# Replacements in a minibinder against prefoldin subunit alpha

The target was prefoldin subunit alpha from Candidatus Hadarchaeia: MDRLTSDERARLQQVVSLLNNYQAAVESLRNHISMLTSSLTEVSMTIDAIKTVKDLRPGTDILVPLGSDSFISAKISDSDKVLTGLGADVVAERSASDALKFLESRTSELEEAARRAREELRRVEERIESLRPEAEKILNKTRESTRGQSADV

The starting design was a 68-residue minibinder: SRAERIDARFQVLSRTVRRLLGTGAPYVLLALDVPDRDLRAREESYAVGRRLKREFGNRLIIAPVPIQ

Modelled complex:
């Protein structure tokens, strides 16, 4: 026994398909935002490391854990030289000041990308919420039709 | 749980760092392993790193190391 008209069934199928597509987009955007956020943390730690190393006195000992309750003492050989990856296994040598400027610019780029991704996530979530009442209306009509048919018996 | 995994790893690493700084060393360099293919594990590793930097400040230098 068919509770929905042919038009109602086609529209419900369309709305469900759109909701599934938008929910997949939400997951993709959330993963992208998570990646951008962790990249921001990484860049922040790199900036802090360069600032700390830049201010070390020559010959300052640094302990490096090796694992297995073992450690090694090391020294920074050149506190003003930073090697920065350019991609494709290429590196550029920069002063600490230039490396900081580069990483601060990278921070700004990541923050803007995260802002854009969050705005797009909000837009997709709004589309989901605008479609949800339509699906519920059709489904409620199915449930009301089922109750009415049962009462006629 | 996520919070329990983060706290457990933080407690192990913070004890090590605190012990090393307690020897009178002015700085500790910590290689922090970060899984590069699992977004949740990657986020958890950076949460541990943020807690460590908050506790130890400039005496702790964190080097994130991607692992597979």

The site had two parts. In one, the binder's first strand formed backbone hydrogen bonds with target Leu63, while its first helix lay against target Pro65, Asp69 and Phe71. In the other, the binder's second helix and second strand covered a target helix from Asn31 to Thr52.

All structures were predicted, and each effect on binding was assessed from those models, with nothing measured. Every mutant was made from, and compared with, the best design so far, called the incumbent.

## Leucine 29 to isoleucine, asparagine 58 to glycine

Binder Leu29, in the first strand, paired with the backbone of target Leu63 and touched Val64, while loop residue Asn58 grazed target Thr52. The mutant ranked lower and could not be placed reliably. Either replacement could have been responsible.

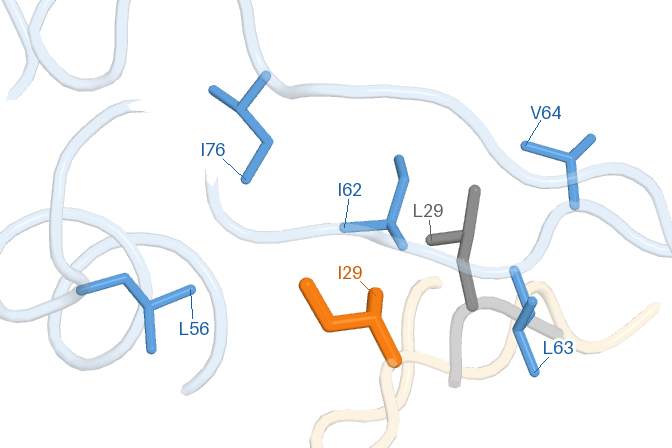
Leucine 29 to isoleucine near target Leu63 and Val64, with the old side chain gray, the new one orange and target residues blue. Here and below, any dashes link polar atoms that lie close in one sampled model; a bond that most other predictions lack is treated as absent in the text.

## Leucine 39 to threonine

Leu39, in the binder's second helix, rested against target Asn31. This mutant was expected to be a weaker binder. Its placement was uncertain, perhaps because threonine offers less nonpolar surface and suits helices less well.

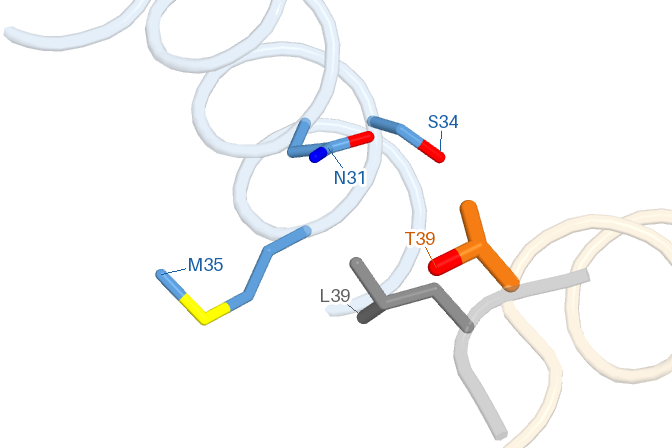
Leucine 39 to threonine, with target Asn31, Ser34 and Met35.

## Arginine 19 to lysine, tyrosine 27 to isoleucine

Arg19, in the binder's first helix, formed a salt bridge with target Asp69. Tyr27, in its first strand, touched target Thr52, Leu56, Thr60 and Ile62 and paired with the Leu63 backbone. The modelled interface improved, and this mutant became the incumbent.

Lys19 had no steady partner, while Ile27 kept the backbone bond and the contacts with Leu56 and Ile62. Binder Pro26 gained target Asp61, and target Pro65 exchanged binder Leu20 and Val28 for Leu29. The strand may have settled differently, but the contacts did not clearly explain the gain.

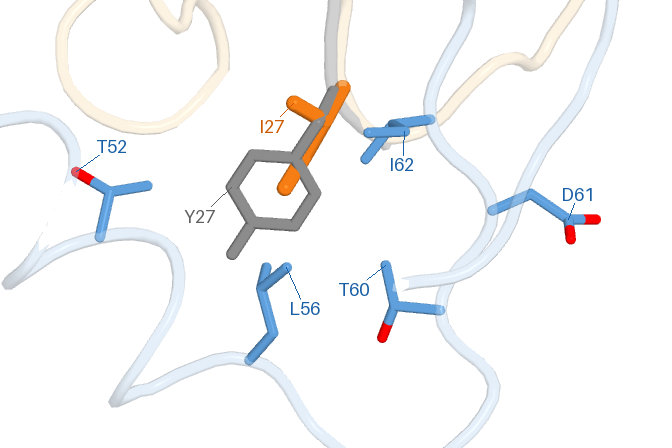
Tyrosine 27 to isoleucine, with target Thr52, Leu56, Thr60 and Ile62.

## Isoleucine 27 to glutamate

The side chain of binder Ile27 lay against target Leu56 and Ile62. With glutamate the design ranked far lower, and no dependable complex emerged. Burying a charge against these nonpolar residues was probably costly.

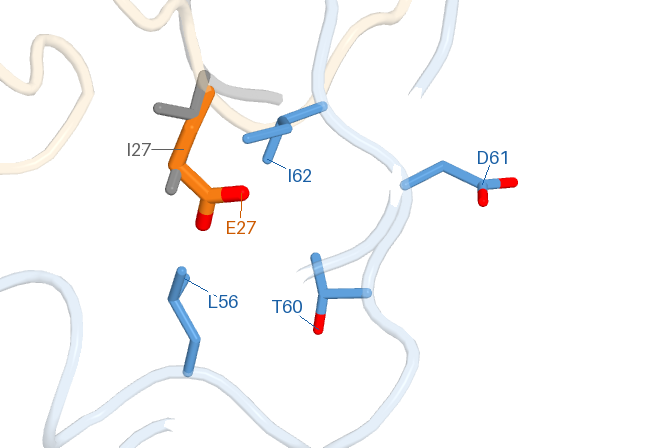
Isoleucine 27 to glutamate, with target Leu56 and Ile62.

## Leucine 20 to methionine

Leu20, in the binder's first helix, touched target Leu63 and Phe71. The ranking was essentially unchanged, so the incumbent stayed. Methionine kept both partners, apparently as an equivalent nonpolar filler. Binder Thr16 reached target Phe71 and Lys19 bridged to target Asp69, without evident benefit.

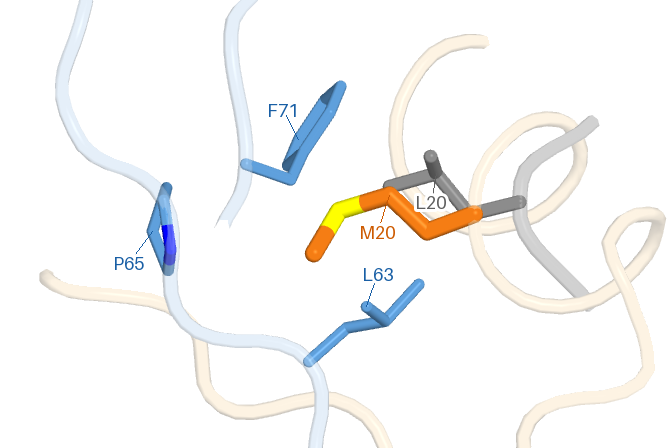
Leucine 20 to methionine, with target Leu63, Pro65 and Phe71.

## Leucine 20 to tyrosine, arginine 42 to lysine

Binder Leu20 sat against target Leu63 and Phe71. Arg42, in the second helix, hydrogen-bonded to target Ser38 and formed a salt bridge with target Glu42. The modelled interface deteriorated, leaving the binder's position unsettled. Tyrosine may have crowded its neighbors, or lysine may have failed to reproduce arginine's bonding.

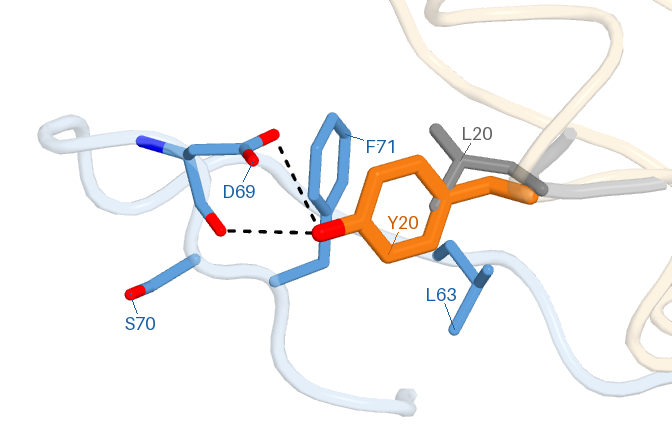
Leucine 20 to tyrosine, with target Leu63, Asp69 and Phe71.

## Lysine 53 to histidine

Lys53, late in the binder's second helix, lay against target Asp48. The mutant was expected to be a far weaker binder and had no reliable placement. Shorter, mostly neutral histidine may have complemented the acid poorly, though this contact hardly explained so large a drop.

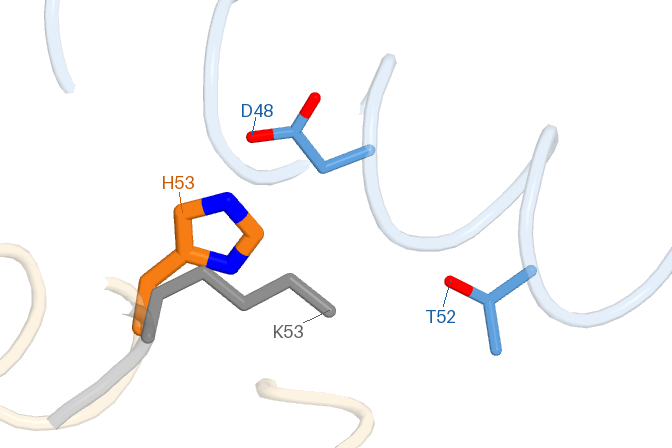
Lysine 53 to histidine, with target Asp48 and Thr52.

## Glutamate 43 to asparagine, tyrosine 46 to alanine

In the binder's second helix, Glu43 brushed target Ser38, while Tyr46 covered target Ser38, Thr41, Glu42 and Met45. The pair ranked far lower and gave no trustworthy complex. Alanine plausibly left a gap between the helices, although asparagine, a poor helix former, could also have contributed.

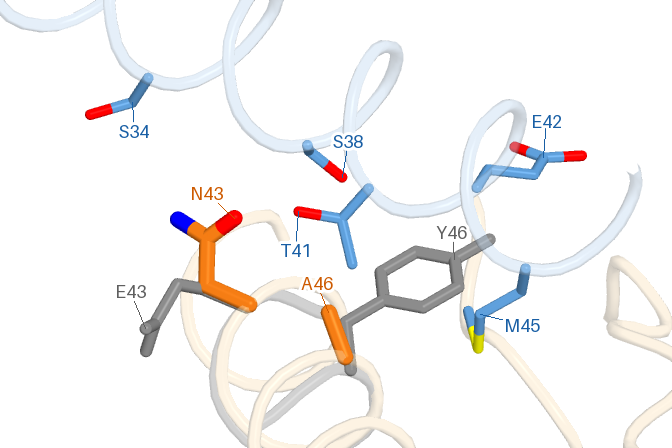
Tyrosine 46 to alanine and glutamate 43 to asparagine, with target Ser38, Thr41, Glu42 and Met45.

## Isoleucine 61 to phenylalanine

Ile61, in the binder's second strand, fitted against target Ala49 and Thr52. The modelled interface deteriorated sharply, and the binder could not be positioned with confidence. The ring was probably too bulky for this spot.

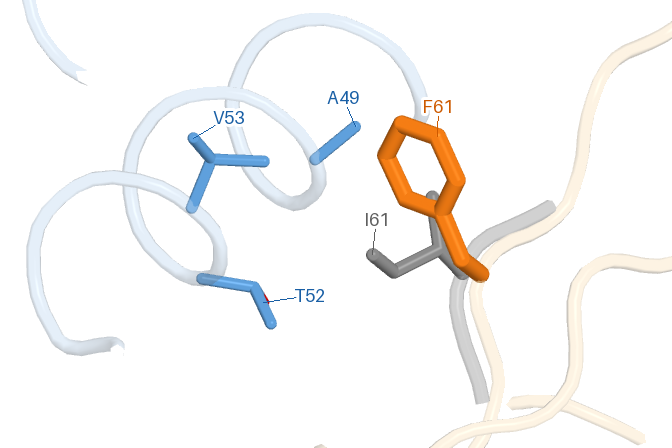
Isoleucine 61 to phenylalanine, with target Ala49, Thr52 and Val53.

## Tyrosine 46 to leucine

Binder Tyr46 faced target Ser38, Thr41, Glu42 and Met45. The mutant was expected to be a far stronger binder and became the incumbent.

Leucine kept all those partners. Binder Val28, Leu32 and Arg42 gained contacts with target Leu63, Met45 and Met35, respectively, while binder Leu39 left target Asn31 and Lys53 left target Asp48. A compact nonpolar side chain probably let the helices seat better while still filling the space.

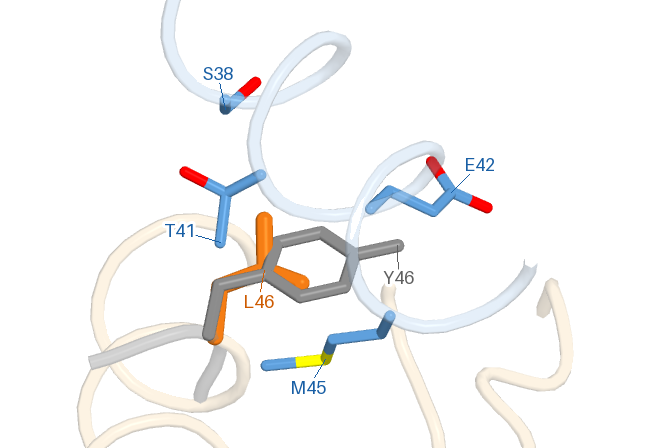
Tyrosine 46 to leucine, with target Ser38, Thr41, Glu42 and Met45.

## Leucine 20 to glycine, isoleucine 27 to tyrosine

Binder Leu20 touched target Leu63 and Phe71, and Ile27 touched target Leu56 and Ile62. This mutant ranked higher, and both replacements were carried forward.

The restored tyrosine added target Thr52 and Thr60, whereas glycine scarcely reached the target. Binder Thr16 and Val28 met target Pro65 and Lys19 bridged to target Asp69, although binder residues 26, 28 and 29 gave up other contacts. Broader coverage by tyrosine or room freed by glycine may have helped. Since position 27 had now changed in both directions within improved pairs, neither residue was shown to be better there.

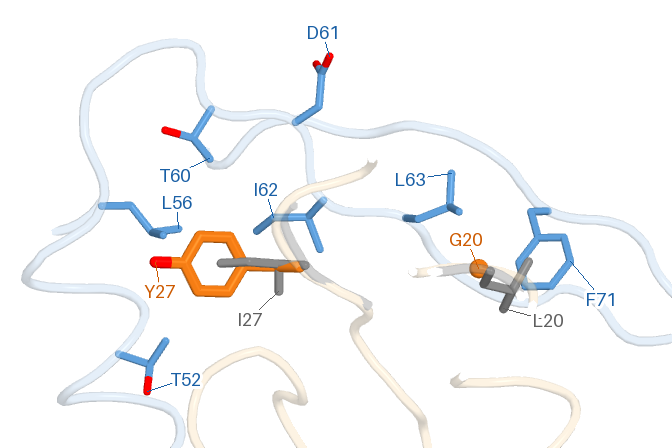
Isoleucine 27 to tyrosine and leucine 20 to glycine, with target Thr52, Leu56, Ile62, Leu63 and Phe71.

## Threonine 23 to serine

Thr23, in the binder's first helix, only skimmed target Leu63. The mutant ranked about level and was not kept. Serine made the same glancing contact, suggesting that the lost methyl group mattered little.

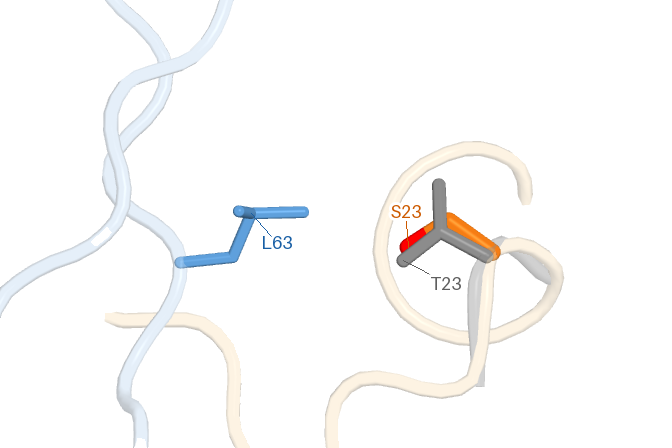
Threonine 23 to serine, with target Leu63.

## Tyrosine 27 to isoleucine, isoleucine 61 to threonine

Binder Tyr27 spanned target Thr52, Leu56, Thr60 and Ile62, and Ile61 met target Ala49 and Thr52. The design ranked far lower. Ile27 retained only Leu56 and its backbone bond, and Thr61 only Ala49. Isoleucine 27 had been tolerated earlier, so the likely cause was the polar threonine, or both side chains withdrawing from target Thr52 together.

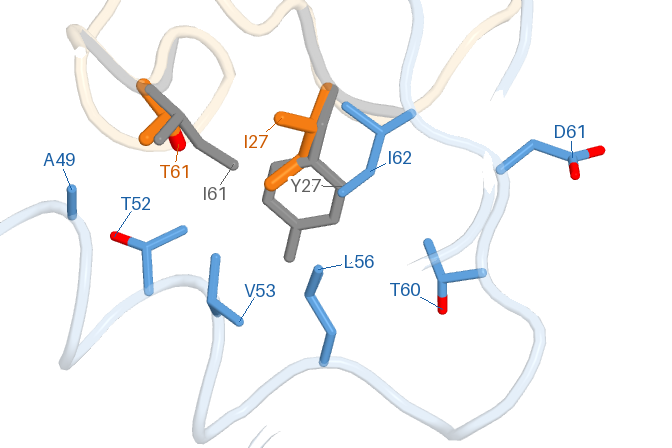
Tyrosine 27 to isoleucine and isoleucine 61 to threonine, with target Ala49, Thr52, Leu56 and Ile62.

## Aspartate 36 to glutamine

Asp36, in a binder loop, had no lasting target contact. Predicted binding held steady, and the incumbent remained. Glutamine grazed target Met35 and Glu42, and binder Arg42 gained a hydrogen bond to target Ser39. The loop was probably too peripheral to matter.

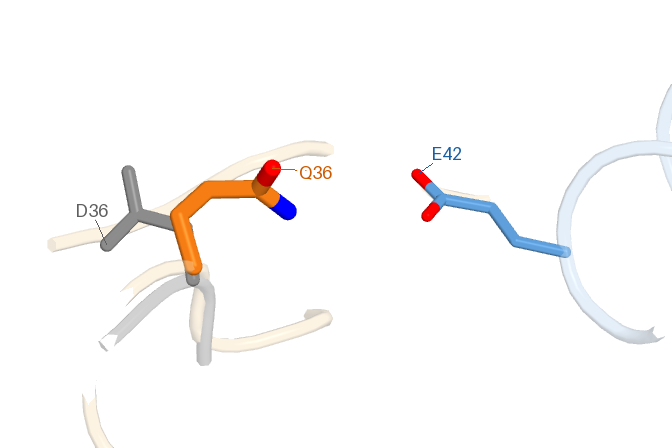
Aspartate 36 to glutamine, with target Glu42.

## Leucine 29 to methionine, isoleucine 61 to leucine

Binder Leu29 touched target Ile62 and paired with Leu63, while Ile61 lay on target Ala49 and Thr52. The modelled interface deteriorated. Met29 kept the backbone bond but lost target Ile62, and Leu61 kept both partners. New contacts from binder Glu43 to target Ser34 and binder Ile62 to target Met45 did not compensate. A poorer shape match at either position was plausible.

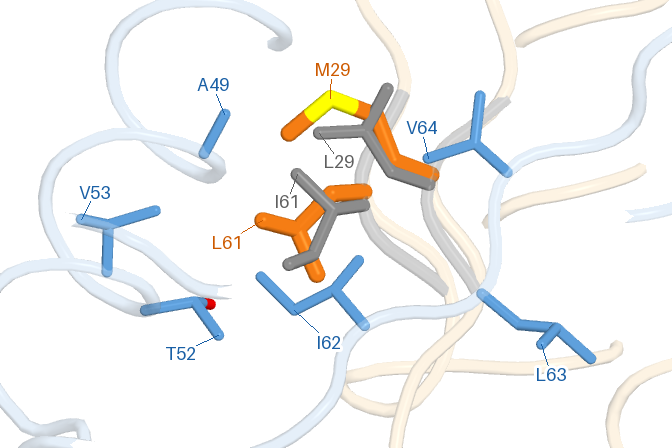
Leucine 29 to methionine and isoleucine 61 to leucine, with target Ala49, Thr52, Ile62 and Leu63.

## Glutamate 43 to threonine

Binder Glu43 lay just within reach of target Ser34 and Ser38. The ranking hardly moved, and the replacement was not kept. Threonine merely brushed Ser38, consistent with a position on the rim.

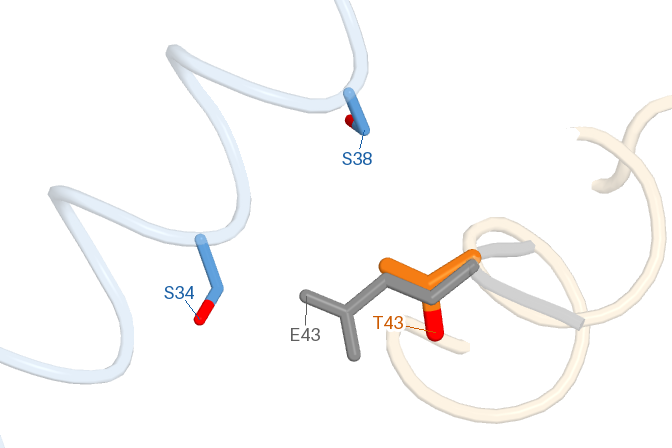
Glutamate 43 to threonine, with target Ser34 and Ser38.

## The final design and what the target wanted

The best design overall was the incumbent formed by leucine 20 to glycine with isoleucine 27 to tyrosine: SRAERIDARFQVLSRTVRKGLGTGAPYVLLALDVPDRDLRAREESLAVGRRLKREFGNRLIIAPVPIQ

It differed from the start by arginine 19 to lysine, leucine 20 to glycine and tyrosine 46 to leucine. It ranked far higher than the start, and its interface was predicted with confidence.

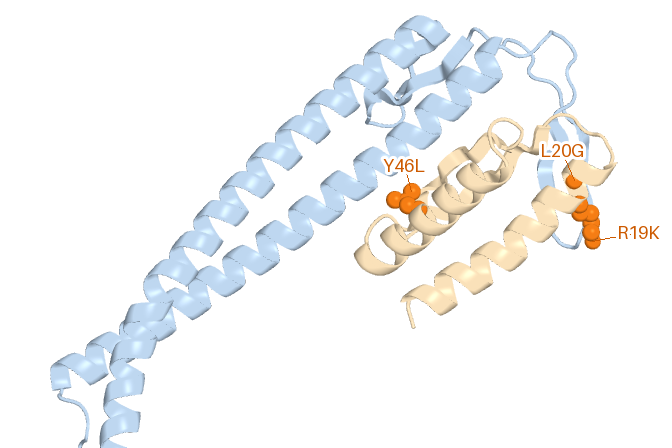
The final complex, with the target pale blue, the binder pale orange and side chains that differ from the start as orange spheres.

The predictions favored a binder strand paired with target Leu63 through positions 27 and 29, with tyrosine or isoleucine at 27 and leucine at 29. Against the target helix they favored medium-sized nonpolar side chains: leucine at 46, the clearest single gain, along with isoleucine at 61 and leucine at 39. They also favored retaining binder Lys53 and, less certainly, Arg42 opposite target Glu42. Binder position 20 did not need a large side chain, and positions 23, 36 and 43 each tolerated a polar replacement.

The predictions disfavored glutamate at 27, phenylalanine at 61, histidine at 53 and threonine at 39. Alanine at 46, threonine at 61 and tyrosine at 20 also looked best avoided, though each was seen only alongside another replacement.